The target is an FHA domain-containing protein from Nocardioides.

Target sequence: MSALVVEVDGRVLRLEGKQVYRIGRAIEADVVLTAGSVSRQHAELQASDYGWVLVDNGSQFGTYVDDERVTEYPIERRVTVRCGPPAPGATLAIIPAEEYDVAAATPVAPAAPPATASSPAAPSYVV

Starting nanobody, numbered sequentially along the chain: EVQLVESGGGLVQAGGSLRLSCVASGIITDDTLLAWYRQPPGNERDWVATIWGRDTYYADSVKGRFTVSRDNAKNTLYLQMNSLEPEDTATYYCWDFQRPIWGQGTLVTVSS

Predicted complex (target, then binder):
Amino acid sequence: MSALVVEVDGRVLRLEGKQVYRIGRAIEADVVLTAGSVSRQHAELQASDYGWVLVDNGSQFGTYVDDERVTEYPIERRVTVRCGPPAPGATLAIIPAEEYDVAAATPVAPAAPPATASSPAAPSYVV
Amino acid sequence: EVQLVESGGGLVQAGGSLRLSCVASGIITDDTLLAWYRQPPGNERDWVATIWGRDTYYADSVKGRFTVSRDNAKNTLYLQMNSLEPEDTATYYCWDFQRPIWGQGTLVTVSS
């Protein structure tokens, strides 16, 4: 079961270990959205044999991808989703974790113990 | 059957004003989330403004020039458009997010 990454409100959430993730205003949701136009149980991310599917749970004001209302939307790559109207509403990005991890991959340099090799000569503020 | 009927469009010179109306066949209340959209010729439909209860929201391109309002007793949504520019030329539509059926719209043409 692959993980998902959700970017929302400047935060990054990693979703793993479940077959269903809930999105909505309810505090118990896996992705909590605060805009009043978002339904308490607005949408779900559901596992399938071929990946993840975003499913609208009959939300009051709809779920949108590229400004089109959707009932189901397969998550094959990074997608931006809007819950509710353009304003007031909530926008989030949903990314397969393997795509996110590849894009975020950087070499992890060990903290080099170079007492003097990584430090240029004593700071020169004569400049 | 739920219908939204837009009216008030026409030809106006740049700098002019128009007020659009949208009459709903069903009841609207403060809980009804209503919006104006517009479709410029040859382009996709764009969001213009939302009204929900006493709160109003506007696209950046129209802020300060357009005002959305409603009269629940008349089941009517309004869009007051001031300082019109040729770029405001479009067919204007009202929208109820709970009953998503588009009407015929009302054409606004702003000449320079």

All structures and effects on binding described here are computed predictions, not measurements.

## Trial 1: Y57T

The Y57T swap in the binder's CDR2 is predicted to be harmful. Y57 rests against target A87 and P88, whereas threonine reaches only A87. The pose shifts, and binder W52 also loses contact with target P88, suggesting that the tyrosine ring helps seat CDR2. The starting design remains the current lead.

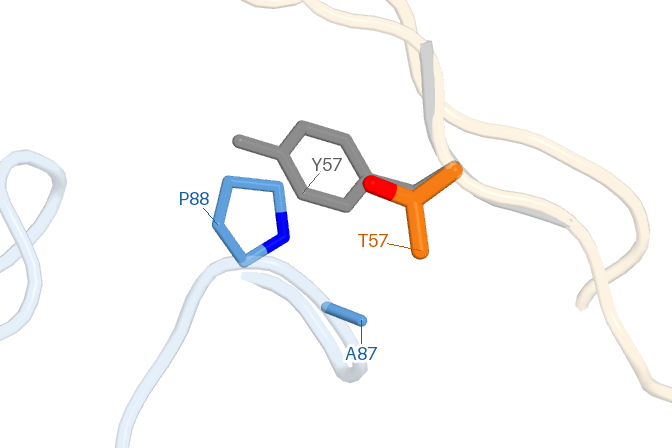
Y57T beside target A87 and P88, with the old binder laid onto the new pose, the old side chain in gray, the new one in orange and target residues in blue. These views use one predicted model apiece and draw its polar contacts as dashes; some don't hold up in repeat predictions, and the text doesn't count them.

## Trial 2: F97W

With F97W in CDR3, the modelled interface is about as good as before. Tryptophan keeps the packing that phenylalanine makes with target F61, Y64 and P85, and extends to P86. This patch of rings seems to have room for a larger aromatic without rewarding it. F97 stays.

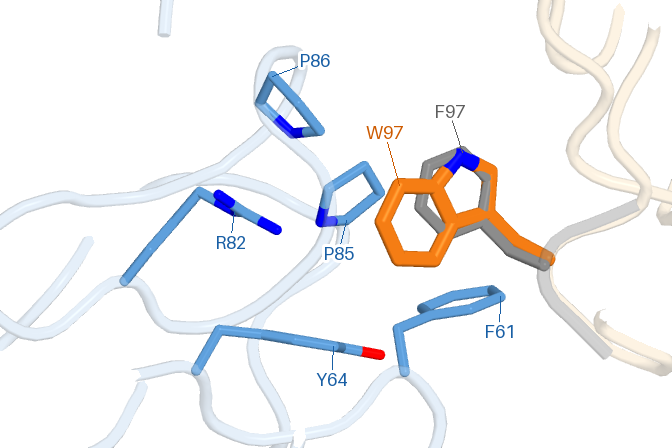
F97W with target F61, Y64, R82, P85 and P86, the old binder laid onto the new pose.

## Trial 3: R54G

R54G, in CDR2, is predicted to be harmless. Neither arginine nor glycine makes a lasting contact with the target, which probably explains why removing a long, charged side chain matters so little. The swap is not kept.

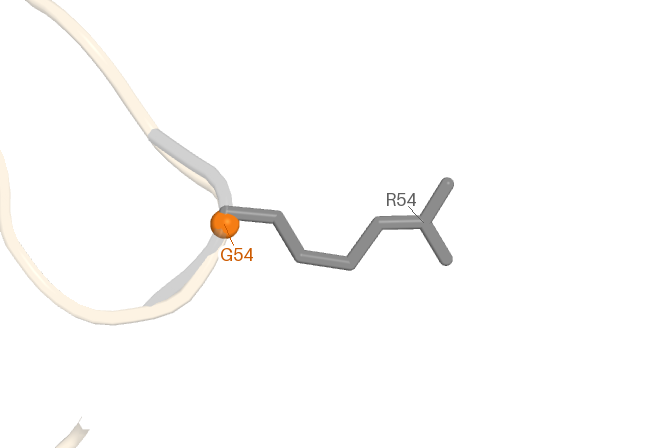
R54G, with no target residue close enough to draw.

## Trial 4: G53E

The CDR2 swap G53E is favored by the calculation. Direct contacts do not explain this, since neither residue consistently touches the target. Glutamate might restrict a flexible loop or alter long-range electrostatics, but both ideas are conjecture. E53 joins the current lead.

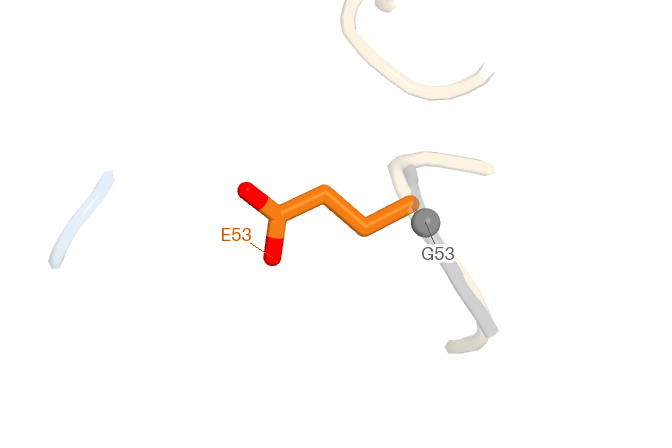
G53E, with no target residue within drawing range.

## Trial 5: T50M and F97Y

When T50M in CDR2 is paired with F97Y in CDR3, the modelled interface deteriorates sharply. In the current lead, T50 hydrogen-bonds to the backbone of target A87. Binder F97 lies against target F61, Y64 and P85, and its backbone hydrogen-bonds to target R69.

The variant cannot be placed reliably, so its contacts are unknown. Methionine lacks threonine's hydroxyl, and tyrosine brings a hydroxyl into a largely nonpolar patch. Either could be responsible, and both are dropped.

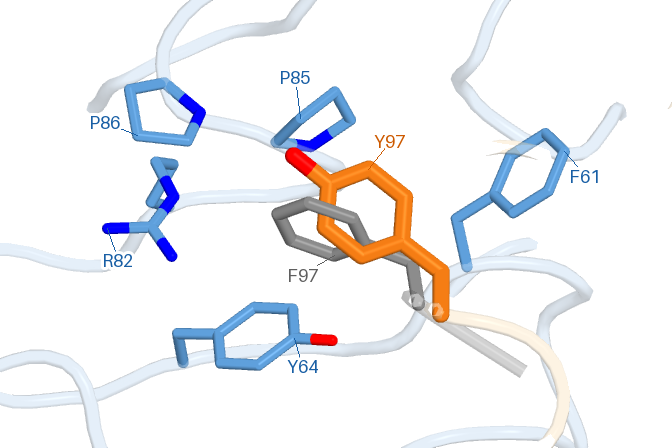
F97Y with target F61, Y64, R82, P85 and P86, the variant laid onto the earlier design's pose.

## Trial 6: R54G

Repeated next to the binder's new E53, R54G again makes no appreciable difference to the prediction. Position 54 still has no stable partner on the target, and the benefit of E53 apparently does not depend on a neighboring arginine. The current lead keeps R54.

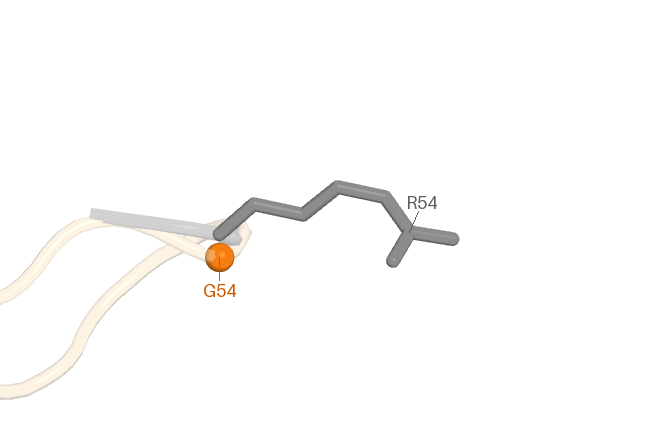
R54G with the old binder laid onto the new pose and no target residue near enough to draw.

## Trial 7: T50W

The calculation strongly disfavors T50W in CDR2, and no dependable pose emerges. Tryptophan removes the hydroxyl suited to bonding with the backbone of target A87, and its bulk may crowd that loop. Both variants with a larger residue here fare badly, consistent with a need for something small and polar. T50 is retained.

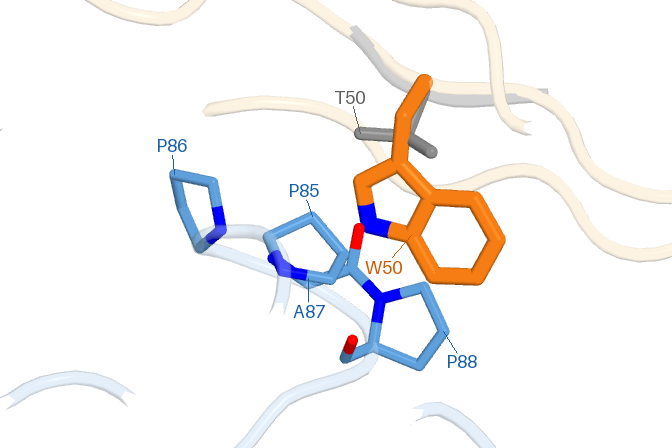
T50W with target P85, P86, A87 and P88, the variant laid onto the earlier design's pose.

## Trial 8: D31F and Y57I

Together, D31F in CDR1 and Y57I in CDR2 are predicted to be very harmful. Beforehand, D31 only grazes target F61, while Y57 covers target A87 and P88. Afterwards, the binder's placement is too uncertain to read contacts from. The cause could be the new hydrophobic bulk at 31, the missing ring at 57, or both. Neither swap is kept.

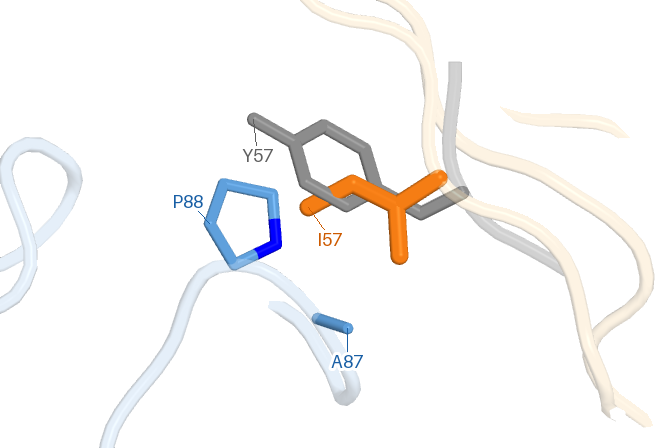
Y57I beside target A87 and P88.

## Trial 9: Q98S

Q98S in CDR3 is neutral in the calculation. Glutamine packs against target F61, while the shorter serine just brushes Q60 and F61. The glutamine's packing therefore seems to contribute little. The current lead is unchanged.

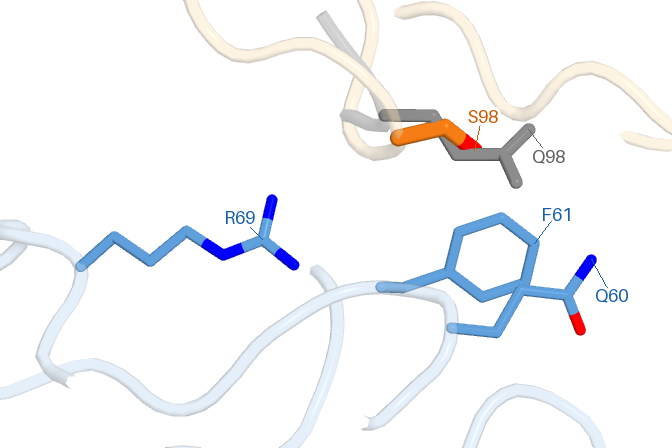
Q98S with target Q60, F61 and R69.

## Trial 10: Q98S and P100D

With Q98S and P100D together in CDR3, the modelled interface improves. S98 again makes only light contact with target Q60 and F61. Where proline scarcely reaches target R69, D100 packs against it and forms a salt bridge.

Because Q98S alone is neutral, the gain most likely comes from P100D, which gives the positively charged arginine a negative partner. Both swaps enter the current lead.

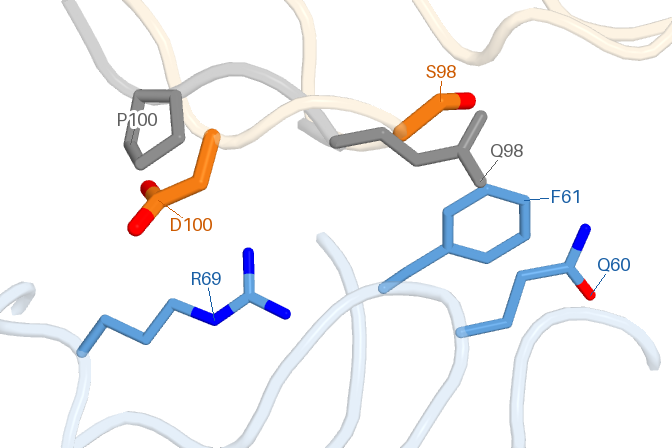
Q98S and P100D with target Q60, F61 and R69.

## Trial 11: W95L

W95L, in CDR3, is predicted to be helpful. Tryptophan leans on target Y64, whereas leucine has no persistent target contact, so the contacts alone do not account for the gain. A smaller hydrophobic residue may let CDR3 settle more comfortably. L95 is carried forward.

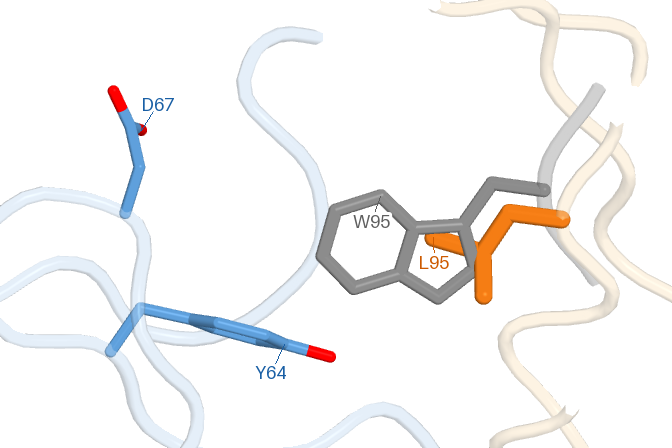
W95L with target Y64 and D67.

## Trial 12: W52S

After the CDR2 swap W52S, the modelled interface deteriorates severely. W52 spans target G36, S37, F61 and P88, and the serine variant finds no convincing pose. A broad indole ring can cover residues from several target loops at once, which serine is presumably far too small to do. W52 stays.

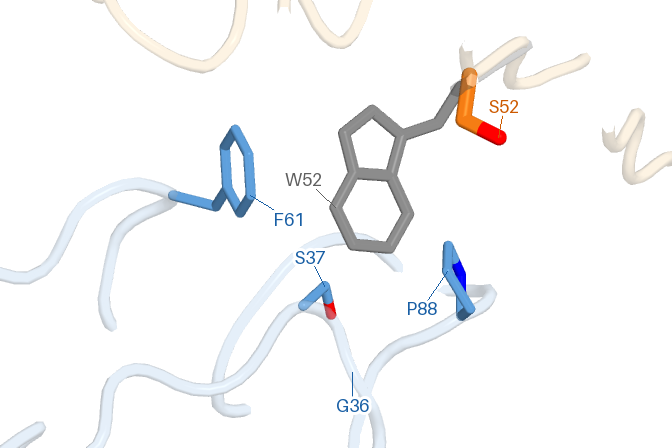
W52S with target G36, S37, F61 and P88.

## Trial 13: W52L and D100E

The combination of W52L in CDR2 and D100E in CDR3 is heavily disfavored by the calculation. Leucine loses the tryptophan's contacts with target G36, S37 and F61, and only skims P88. Glutamate preserves both the packing and the salt bridge with target R69.

The swaps are not separated here, but these contacts and the W52S result point toward position 52, where hydrophobicity alone seems insufficient. Both are discarded.

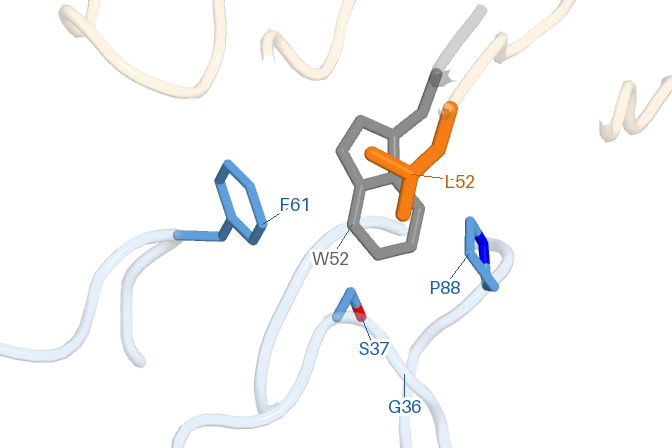
W52L with target G36, S37, F61 and P88.

## Trial 14: Y57I

On its own, Y57I in CDR2 is predicted to be harmful. Isoleucine touches target A87 and P88 just as tyrosine does, so no lost partner explains the result. A flat ring may fit this alanine-proline surface better than a branched side chain, which would agree with Y57T. The current lead keeps Y57.

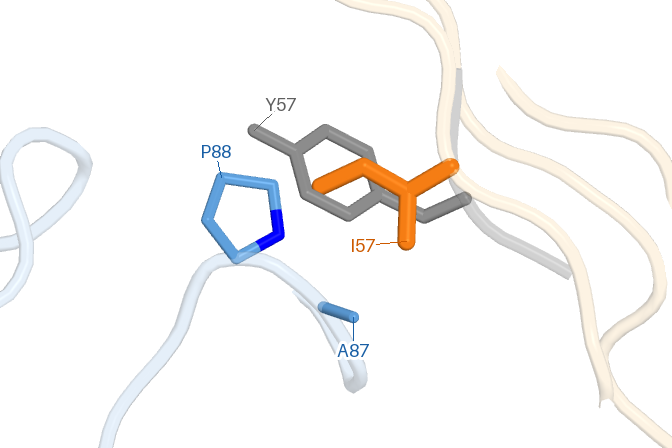
Y57I with target A87 and P88.

## Trial 15: Y57T and D100S

Combining Y57T in CDR2 with D100S in CDR3 makes the modelled interface deteriorate greatly. T57 trades packing on target A87 and P88 for a hydrogen bond to the A87 backbone. Nearby, binder T50 stops packing against target A87, and binder W52 loses target P88. S100 still contacts target R69, but a hydrogen bond replaces the salt bridge.

The new hydrogen bonds apparently cannot make up for the lost packing and charge pairing, although each swap's share is unclear. Neither is adopted.

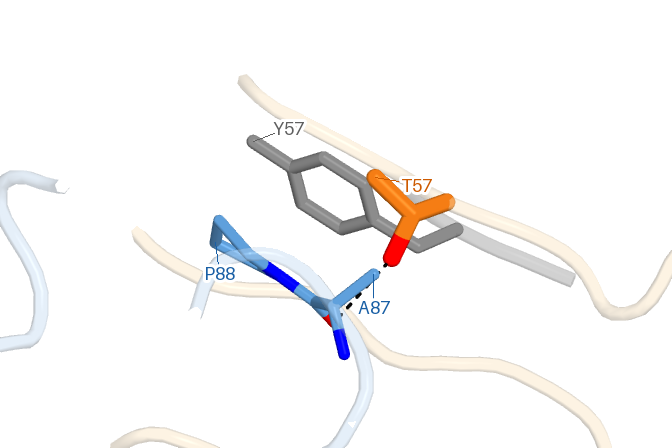
Y57T with target A87 and P88.

## Trial 16: Y57F

The CDR2 swap Y57F is predicted to be harmless. Phenylalanine maintains the packing against target A87 and P88. Set beside the threonine and isoleucine results, this suggests that the ring matters and the hydroxyl is dispensable. With nothing gained, Y57 remains.

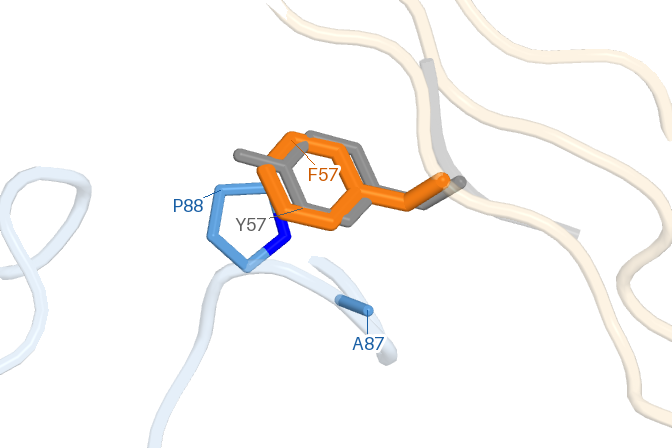
Y57F with target A87 and P88.

## Trial 17: S98F

S98F in CDR3 is disfavored by the calculation. Phenylalanine packs against target Q60 and F61, which serine hardly reaches, so the added contact does not explain the decline. Since glutamine is tolerated here, the difficulty may lie in accommodating a rigid, bulky ring. S98 is kept.

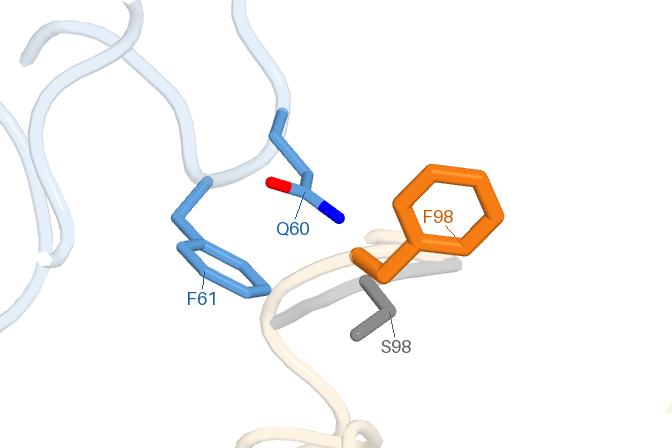
S98F with target Q60 and F61.

## Trial 18: L33W and D100Q

Pairing L33W in CDR1 with D100Q in CDR3 is predicted to do substantial harm. In the current lead, L33 nestles against target F61 and P85, and D100 pairs with target R69. The variant yields no trustworthy pose. Tryptophan may overfill the leucine's space, and glutamine cannot form a salt bridge, but their effects cannot be told apart. Both swaps are dropped.

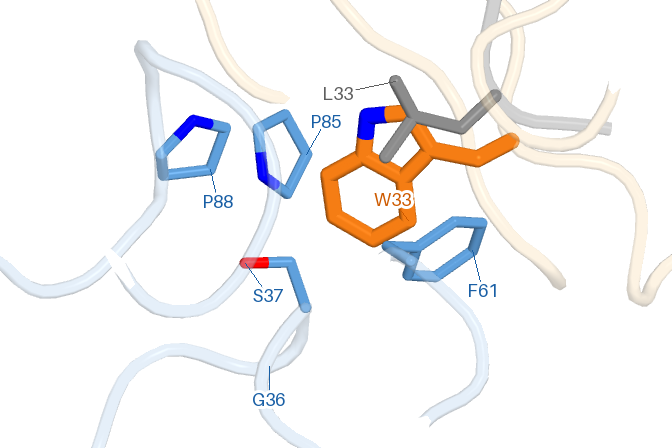
L33W with target G36, S37, F61, P85 and P88.

## Trial 19: S98T

With S98T in CDR3, the modelled interface holds steady. Threonine, like serine, makes only glancing contact with target Q60 and F61, and its extra methyl group seems easily accommodated. The current lead stands.

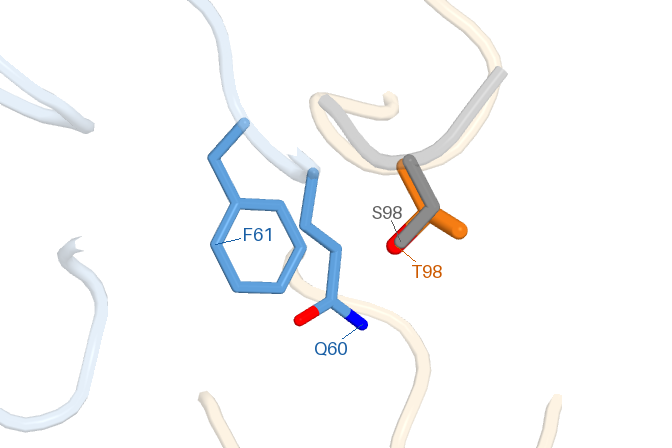
S98T with target Q60 and F61.

## The final design

The best design is the one from trial 11, carrying G53E, W95L, Q98S and P100D. The calculation favors it by a wide margin over the starting nanobody, and its interface is predicted with confidence.

Final sequence: EVQLVESGGGLVQAGGSLRLSCVASGIITDDTLLAWYRQPPGNERDWVATIWERDTYYADSVKGRFTVSRDNAKNTLYLQMNSLEPEDTATYYCLDFSRDIWGQGTLVTVSS

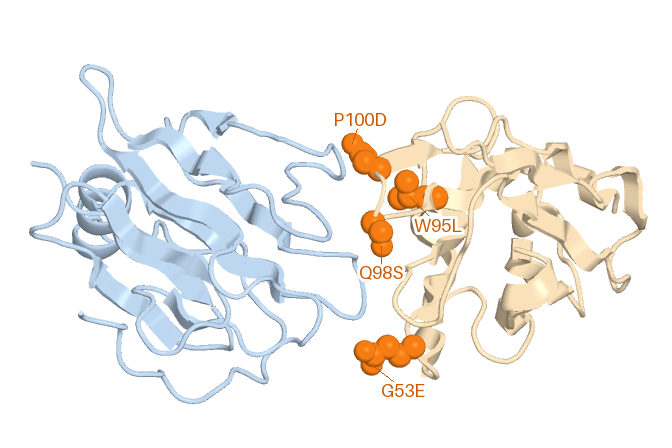
The whole final complex, with the target in pale blue, the binder in pale orange and side chains that differ from the start as orange spheres.

## What this target wants from a binder

The predictions favor aromatic and hydrophobic side chains laid across the target's loops. In CDR2, that means tryptophan at 52, spanning target G36, S37, F61 and P88, and tyrosine or phenylalanine at 57, against target A87 and P88. Binder position 97 accepts phenylalanine or tryptophan over target F61, Y64 and P85. Binder L33, on target F61 and P85, and framework W47, on target P86 and A87, complete the packing, though neither is tested alone.

The favored polar contacts come from a small threonine at binder position 50, bonded to the backbone of target A87, and an aspartate at 100, paired with target R69. The backbone of binder F97 engages the same arginine. The calculation also prefers glutamate at 53 and leucine at 95, for reasons the contacts leave open, while serine, threonine and glutamine are all tolerated at 98.

The predictions argue against shrinking binder W52, removing the ring at 57, or placing a bulky aromatic at 50 or 98. Keeping the negative charge at 100 looks prudent, although it is only removed alongside other swaps. Extra contact is not in itself a predicted gain: S98F adds packing and is disfavored, while W95L gives some up and is favored.